# Substitutions in a minibinder against a DUF4279 domain-containing protein

The binder covers a β-sheet face and neighbouring loops of the target, a DUF4279 domain-containing protein from Methylobacteriaceae. This surface combines an aromatic patch, several arginines and a proline-bearing loop. All structures and outcomes described here are computed, and none comes from an experiment.

Target sequence: MERDRTRISLRIRHPSRTAAELCGALPFAPGRTWDVGAPRTDPRGTPRPGRYGESYATFPLSEGAGPPAEAVAATAERVAPYGERFLAWRAEGGTVEFFVGWFMEGGNAGDEFGPELLSRLGALGIGLSLDIYSGADA

Starting binder, 72 residues: MEFAELLEEALINSGALEEMNKLYKKANPSERKRLIRETQEFGWYLKENYPEEIEDEAKELVEEYIEILKKN

This is the structural model for those sequences.
Amino acid sequence: MERDRTRISLRIRHPSRTAAELCGALPFAPGRTWDVGAPRTDPRGTPRPGRYGESYATFPLSEGAGPPAEAVAATAERVAPYGERFLAWRAEGGTVEFFVGWFMEGGNAGDEFGPELLSRLGALGIGLSLDIYSGADA
Amino acid sequence: MEFAELLEEALINSGALEEMNKLYKKANPSERKRLIRETQEFGWYLKENYPEEIEDEAKELVEEYIEILKKN
Repeated sequence: MERDRTRISLRIRHPSRTAAELCGALPFAPGRTWDVGAPRTDPRGTPRPGRYGESYATFPLSEGAGPPAEAVAATAERVAPYGERFLAWRAEGGTVEFFVGWFMEGGNAGDEFGPELLSRLGALGIGLSLDIYSGADA
Repeated sequence: MEFAELLEEALINSGALEEMNKLYKKANPSERKRLIRETQEFGWYLKENYPEEIEDEAKELVEEYIEILKKN
């Protein structure tokens, strides 16, 4: 039997700091990065008009079996030492979030984000973005 | 070629969709579930890495291919 799977990346946007500054402040290996003002690109290799309006950095942090709340909680603890940086970046106009992929086994599932977890994410300045995919049988 | 490599190739080469369909048709039901999940995870990857450029195109590719897989 397949189980739900969850993937989590830390995703940061900033109107003025460079991606190198964001990455240098964290110990995690970055995924996708770009600087504010850089030319746009797409995954087909096609240039797009315009330039990015803010810097971007992602950090893949978690993947595994199960619905999202436990993985989010564990990932929040991994990034907790850097919460002051997240809050500072948000005060500067940036955003910090977990981008969560929830790949469900079936067509219906739920998971509980308890008040301690929600309070923890809020205290760290981390938003939660859920991207949910129903299972093959749905 | 691996199915994940074919997903990336399908962004630029419609022939990759035909090869993906052949792999799907050979797969047993459990393997088909895995291939659909890999397609979904690729869509998530595209949203993570190209959020401003590709949301509509990534959604169209993933939805089109999942629909083809479910029909066959």

Target residues are labelled as such, and all others belong to the binder. Helix 3 lies across the sheet, placing W44 against target F99, G101, F103 and Y133, while E41 pairs with target R5 and R7, and K47 with target D131. Helices 1 and 4 meet the loop around target P43. Each round modifies the template, meaning the best design so far.

## Round 1: E2S

E2, near the N-terminus, makes no stable contact with the target. Its substitution by serine is predicted to be neutral, and the template is unchanged. Serine is equally uninvolved, which probably explains the result.

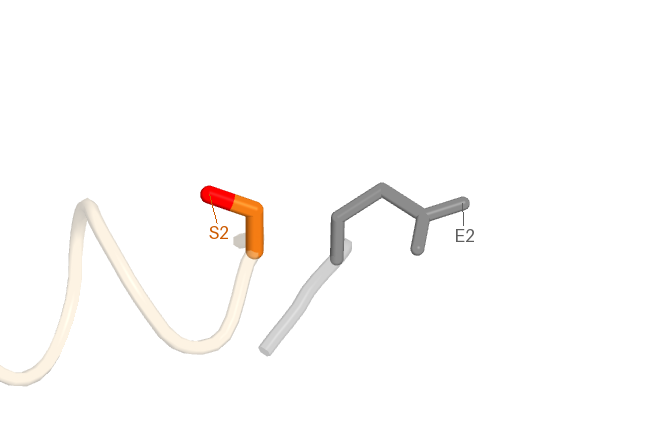
E2S, with the old side chain gray and the new one orange; target residues, blue in close-ups, are too distant to appear. Dashes in these pictures mark polar contacts in a single prediction; the text follows the consensus of the predictions, so the two can differ.

## Round 2: L11F

L11 in helix 1 rests against target P43. With phenylalanine, predicted affinity is essentially unchanged, so leucine stays. A backbone hydrogen bond to target R44 appears, perhaps offsetting the lost proline contact and the separation of I12 from target R44.

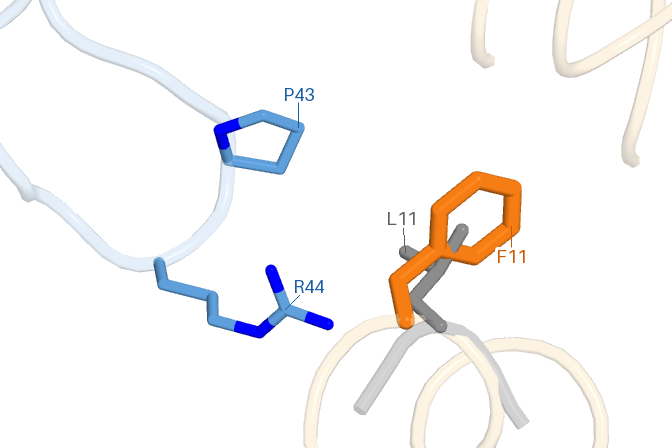
L11F beside target P43 and R44.

## Round 3: K70R

K70 in helix 4 only grazes target G135 and A136. Arginine is predicted to be neutral and is not adopted. It hydrogen-bonds to target S134, while R37 leaves target R5. Polar bonds at the rim may gain little because they compete with water.

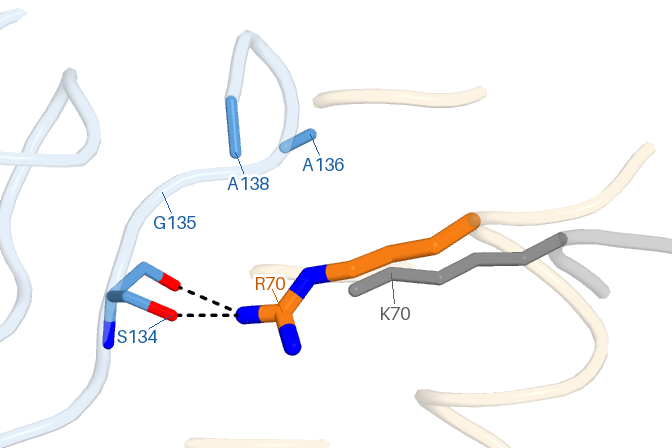
K70R with target S134, G135, A136 and A138.

## Round 4: E41Y, K47R and I54Y

In helix 3, E41 forms salt bridges with target R5 and R7 and touches target F103, while K47 engages target R11, F99, D131 and Y133. I54 in helix 4 lies against target P43. The triple variant is a better predicted binder and becomes the template.

Y41 gives up the salt bridges but still meets target R7 and F103. R47 keeps the lysine's contacts except the hydrogen bond to target Y133, and Y54 has no stable partner in this model. An aromatic ring beside an arginine and a phenylalanine could account for the gain, but no substitution is tested alone.

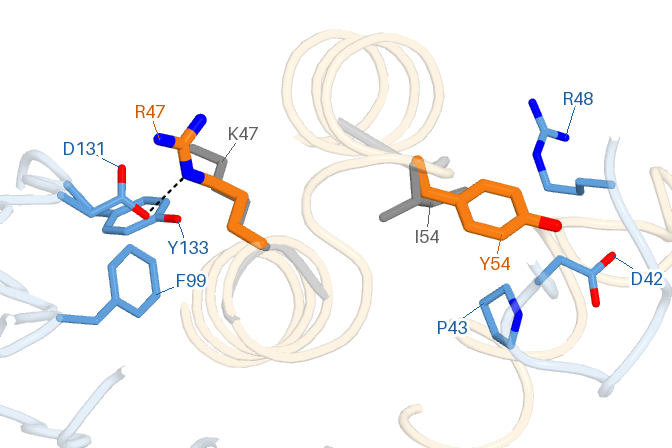
K47R and I54Y with target D42, P43, R48, F99, D131 and Y133.

## Round 5: D56E

D56 in helix 4 has no persistent partner on the target. Lengthening it to glutamate leaves predicted affinity about level, and aspartate is retained. The new side chain has the same charge and also stays clear of the interface.

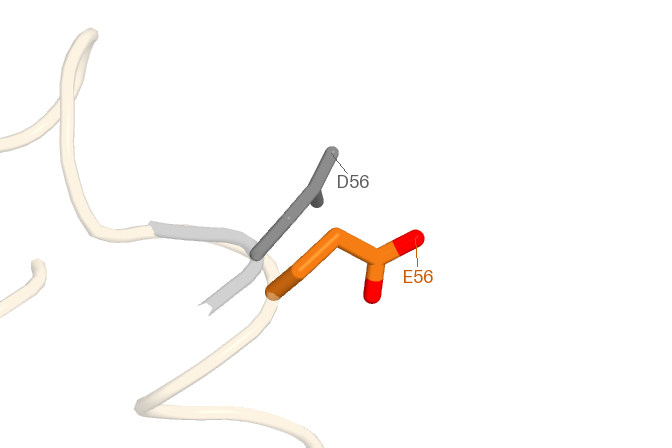
D56E, with no target residue near enough to be shown.

## Round 6: R37K, Q40M and E52H

In helix 3, R37 touches target F103 and hydrogen-bonds to the backbone of target M104. Q40 meets target F103 and Y133 and bonds to the backbone of target S134. E52 in helix 4 pairs with target R40. Together the substitutions are predicted to be deleterious and are discarded.

Both backbone bonds and the salt bridge at position 52 disappear, and K33 leaves target A136. New salt bridges, from K37 to target E2 and E105 and from E53 to target R40, apparently fail to compensate.

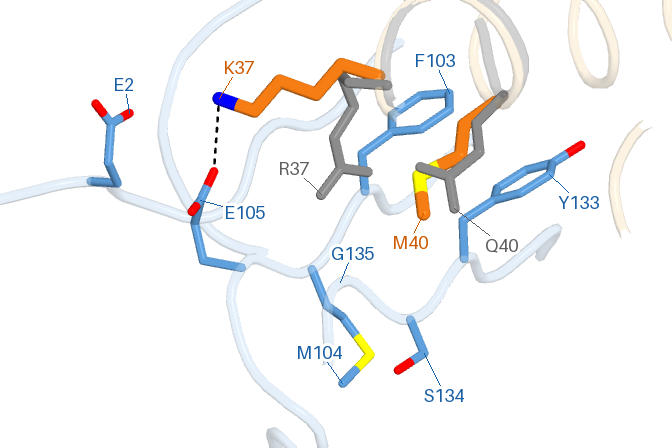
R37K and Q40M among target E2, F103, M104, E105, Y133 and S134.

## Round 7: E57W

E57 in helix 4 pairs with target R48 in the starting design but has no stable contact in the template. Tryptophan gives neither a better nor a poorer predicted binder and is not kept. Its ring finds no lasting partner, and nearby changes, including a salt bridge from E52 to target R48, seem to balance out.

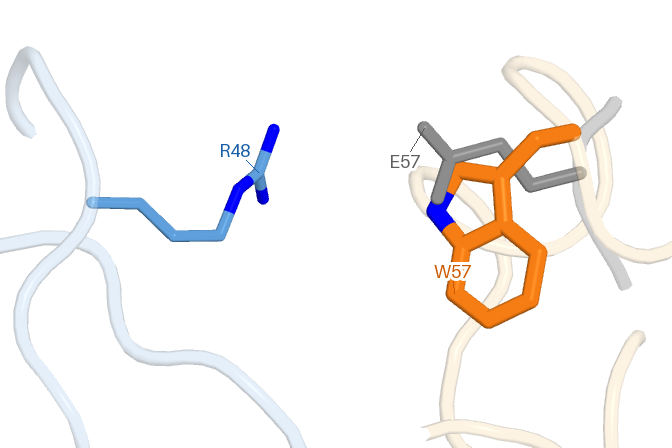
E57W near target R48.

## Round 8: L11Y

In this template, L11 only brushes target P43. Tyrosine is predicted to be neutral, so the template stands. The ring does settle against the proline, but as with phenylalanine, extra aromatic surface here appears to add little.

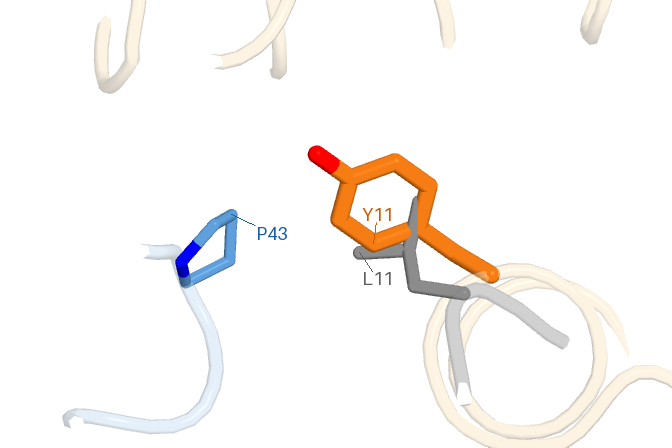
L11Y beside target P43.

## Round 9: N21K and W44F

N21 in helix 2 is outside the interface, whereas W44 sits at its centre, against target R7, F99, G101, F103, D131 and Y133. Predicted affinity increases, and both substitutions enter the template.

F44 retains all those partners and the backbone hydrogen bond to target Y133, while K21 engages nothing. The smaller ring may fit more comfortably over target G101, but the contacts do not explain the gain, and an indirect contribution from K21 remains possible.

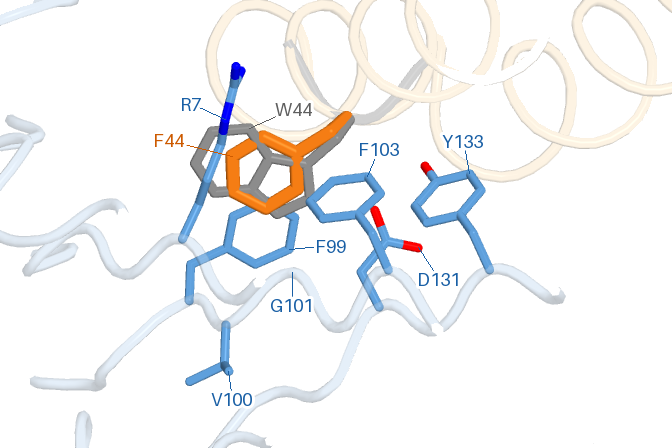
W44F among target R7, F99, G101, F103, D131 and Y133.

## Round 10: Y54W and K70I

In helix 4, Y54 now rests on target P43, and K70 hydrogen-bonds to the backbone of target D137. The pair has no clear effect on predicted affinity and is set aside. W54 extends to target R44 and E48 gains contact with target T58, but I70 loses touch with the target. Gains and losses may cancel.

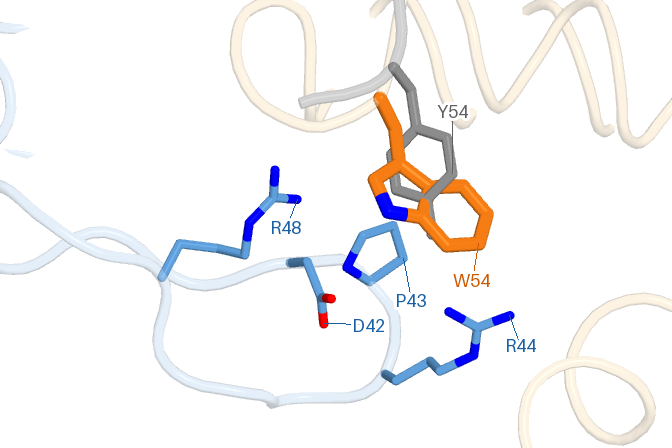
Y54W with target D42, P43, R44 and R48.

## Round 11: G15E, N49L and P51V

G15 in helix 2 has no target partner. N49 ends helix 3 against target R32, with a backbone hydrogen bond, and P51 begins helix 4 against target W34 and Y56. This combination yields a poorer predicted binder and is dropped.

E15 remains unengaged, L49 loses the hydrogen bond while reaching target P43, and V51 keeps both aromatic partners and adds target R11. F44 stops packing against target Y133. Replacing glycine and proline may disturb backbone geometry, although individual effects are unresolved.

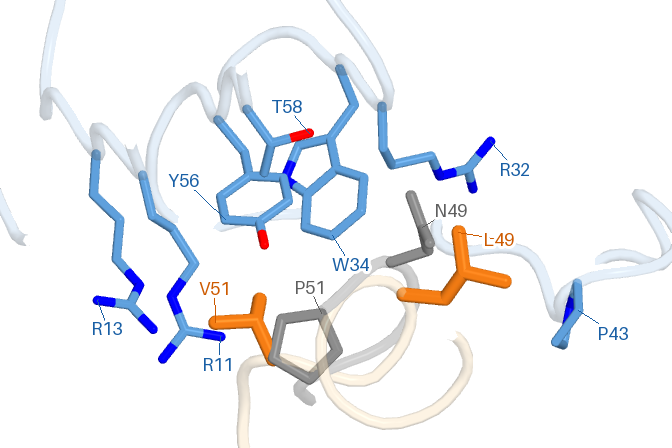
P51V and N49L with target R11, R32, W34, P43 and Y56.

## Round 12: P51M

P51, seated against target W34 and Y56, is now replaced alone. Predicted affinity decreases, so proline stays. Methionine leaves both rings and only skims target R11, R13 and F99. Proline probably offers compact packing and a rigid start to helix 4, and valine in the previous round would also lack that rigidity.

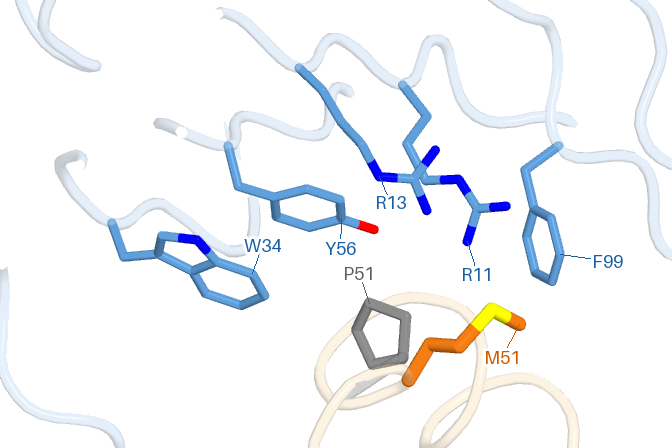
P51M with target R11, R13, W34, Y56 and F99.

## Round 13: I12K and Q40F

I12 in helix 1 touches target R44, while Q40 meets target F103 and Y133 and bonds to the backbone of target S134. These substitutions are predicted to be neutral and are not carried forward. K12 and F40 keep the same neighbours, although the hydrogen bond is lost and R37 leaves target F103 and M104. Aromatic packing may make up the difference.

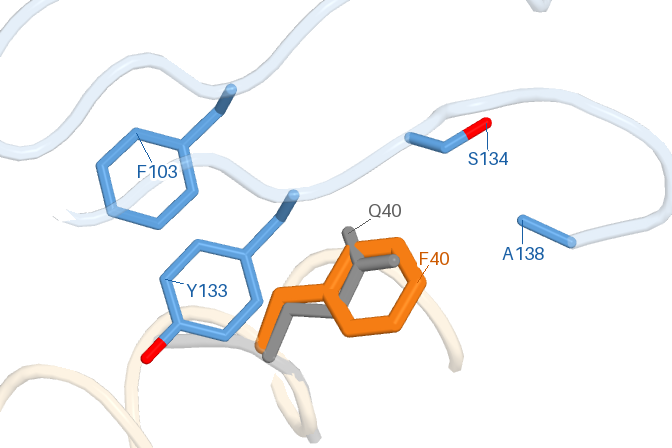
Q40F with target F103, Y133, S134 and A138.

## Round 14: I36S and G43Y

In helix 3, I36 lies against target A136, and G43 is in marginal contact with target Y133. The double substitution is predicted to be deleterious, leaving the template as it is. S36 loses its contact, whereas Y43 packs against target Y133. Lost hydrophobic contact or crowding beside F44 could each be responsible.

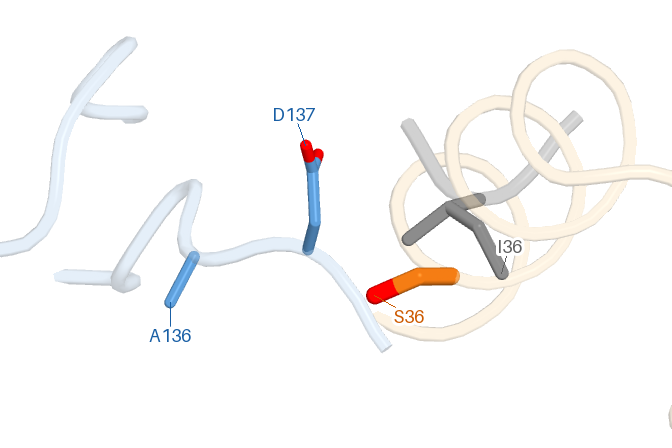
I36S near target A136 and D137.

## Round 15: Y50Q

Y50, in the loop between helices 3 and 4, touches target R32, D42 and P43. Predicted affinity holds steady with glutamine, and tyrosine is retained. Q50 keeps target D42 and P43, suggesting that the ring is dispensable. L11 and I12 lose their contacts, while E8 gains a salt bridge to target R44.

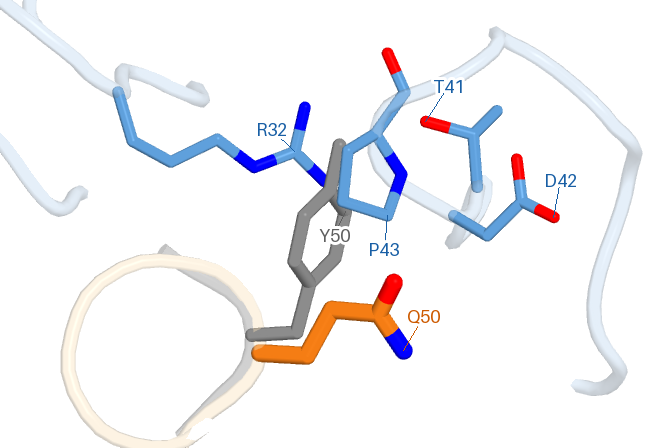
Y50Q with target R32, T41, D42 and P43.

## Round 16: K59H

K59 in helix 4 makes no lasting contact with the target. Histidine is predicted to be beneficial and joins the template. H59 hydrogen-bonds to target D131 and packs against target Y133, with no other contacts changing. Its flat, polar ring plausibly suits this pairing of carboxylate and aromatic ring, extending the patch that F44 and R47 already occupy.

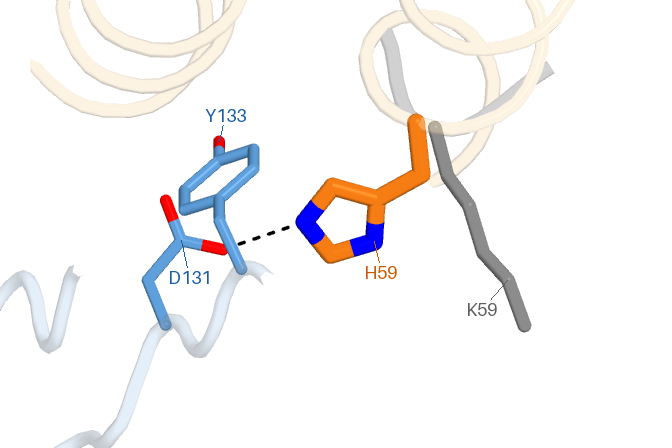
K59H beside target D131 and Y133.

## Round 17: L11D, I12Y and Y50N

L11 touches target P43, I12 touches target R44, and Y50 spans target R32, D42 and P43. The resulting design is a poorer predicted binder and is not retained. Y12 keeps its neighbour, but D11 disengages and N50 reaches only target P43. Short polar side chains at both 11 and 50 may leave this loop too thinly covered.

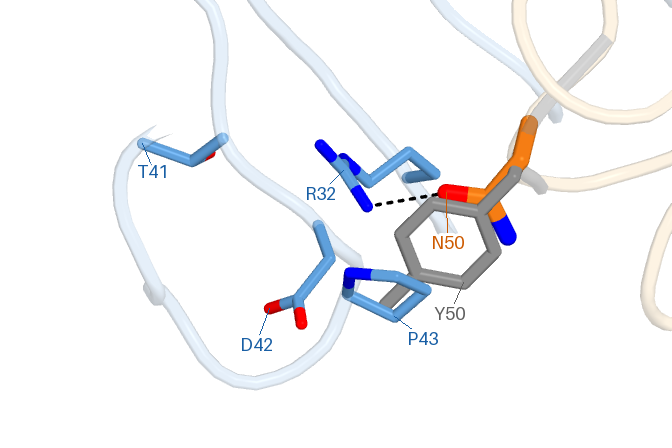
Y50N with target R32, T41, D42 and P43.

## Round 18: Y41W, E48L and E53F

Y41 meets target R7 and F103. E48 in helix 3 hydrogen-bonds to target S9 and Y56 and touches target F99, while E53 in helix 4 touches target R48 and bonds to target Y52. Predicted affinity scarcely moves, and the template is kept.

W41 loses target R7. L48 packs against target S9, T58 and F99 and preserves the backbone bond to target Y56, and F53 lies along target R40, T41, D42 and R48. Nonpolar packing may substitute for the lost side-chain hydrogen bonds.

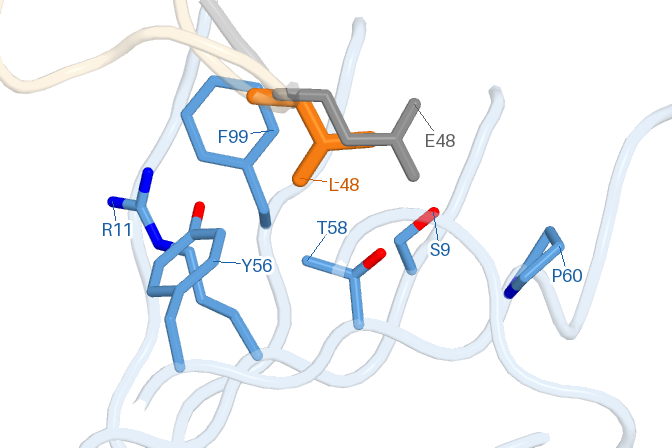
E48L among target S9, R11, Y56, T58, P60 and F99.

## Round 19: L46E, E52K and H59S

L46 in helix 3 rests on target P43, E52 engages target R40 and Y52, and H59 meets target D131 and Y133. Predicted affinity decreases, and none of the substitutions is adopted.

E46 hardly reaches the proline, K52 and S59 lose their partners, and R47 leaves target R11 and F99. Removing the histidine probably contributes, given round 16. Lysine near target R40 and a carboxylate beside target P43 may add to the cost.

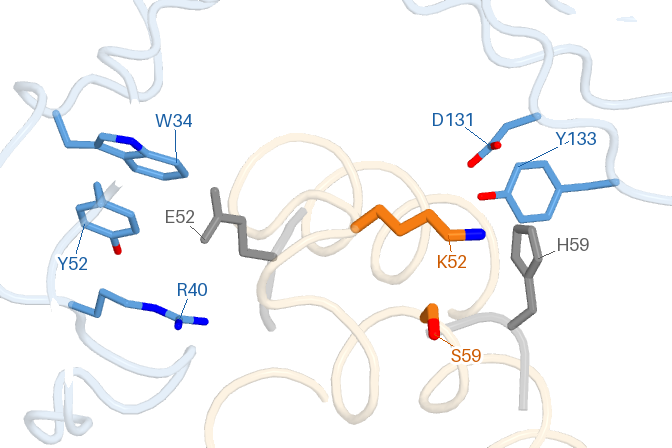
E52K and H59S with target W34, R40, Y52, D131 and Y133.

## E41Y, K47R, I54Y, N21K, W44F and K59H combined

The best design is the template from round 16, a far better predicted binder than the starting sequence, with a confidently modelled interface.

Final binder: MEFAELLEEALINSGALEEMKKLYKKANPSERKRLIRETQYFGFYLRENYPEEYEDEAHELVEEYIEILKKN

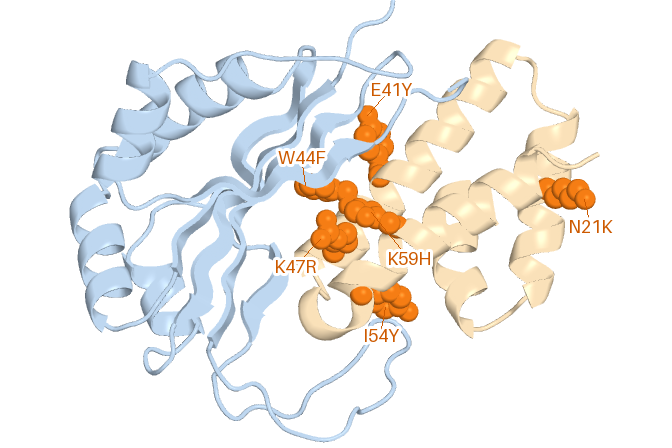
The final complex, with the target pale blue, the binder pale orange and side chains that differ from the start as orange spheres.

The predictions favor a binder centred on target F99, F103, D131 and Y133. Aromatic residues at 41 and 44 cover the sheet, a basic residue at 47 pairs with target D131, and histidine at 59 supplies both a hydrogen bond and ring packing. Only the histidine's predicted benefit is isolated, since Y41, F44 and R47 each arrive with other substitutions. Proline is preferred at 51, against target W34 and Y56.

The periphery is more tolerant, accepting aromatic residues at 11, 40 and 53 or glutamine at 50 without predicted gain. On the weaker evidence of combined substitutions, the models favor keeping hydrophobic side chains at 36 and 46, arginine at 37, glycine at 43 and an acid at 52 facing target R40. They disfavor replacing P51, removing H59, and placing short polar residues at both 11 and 50 around target P43.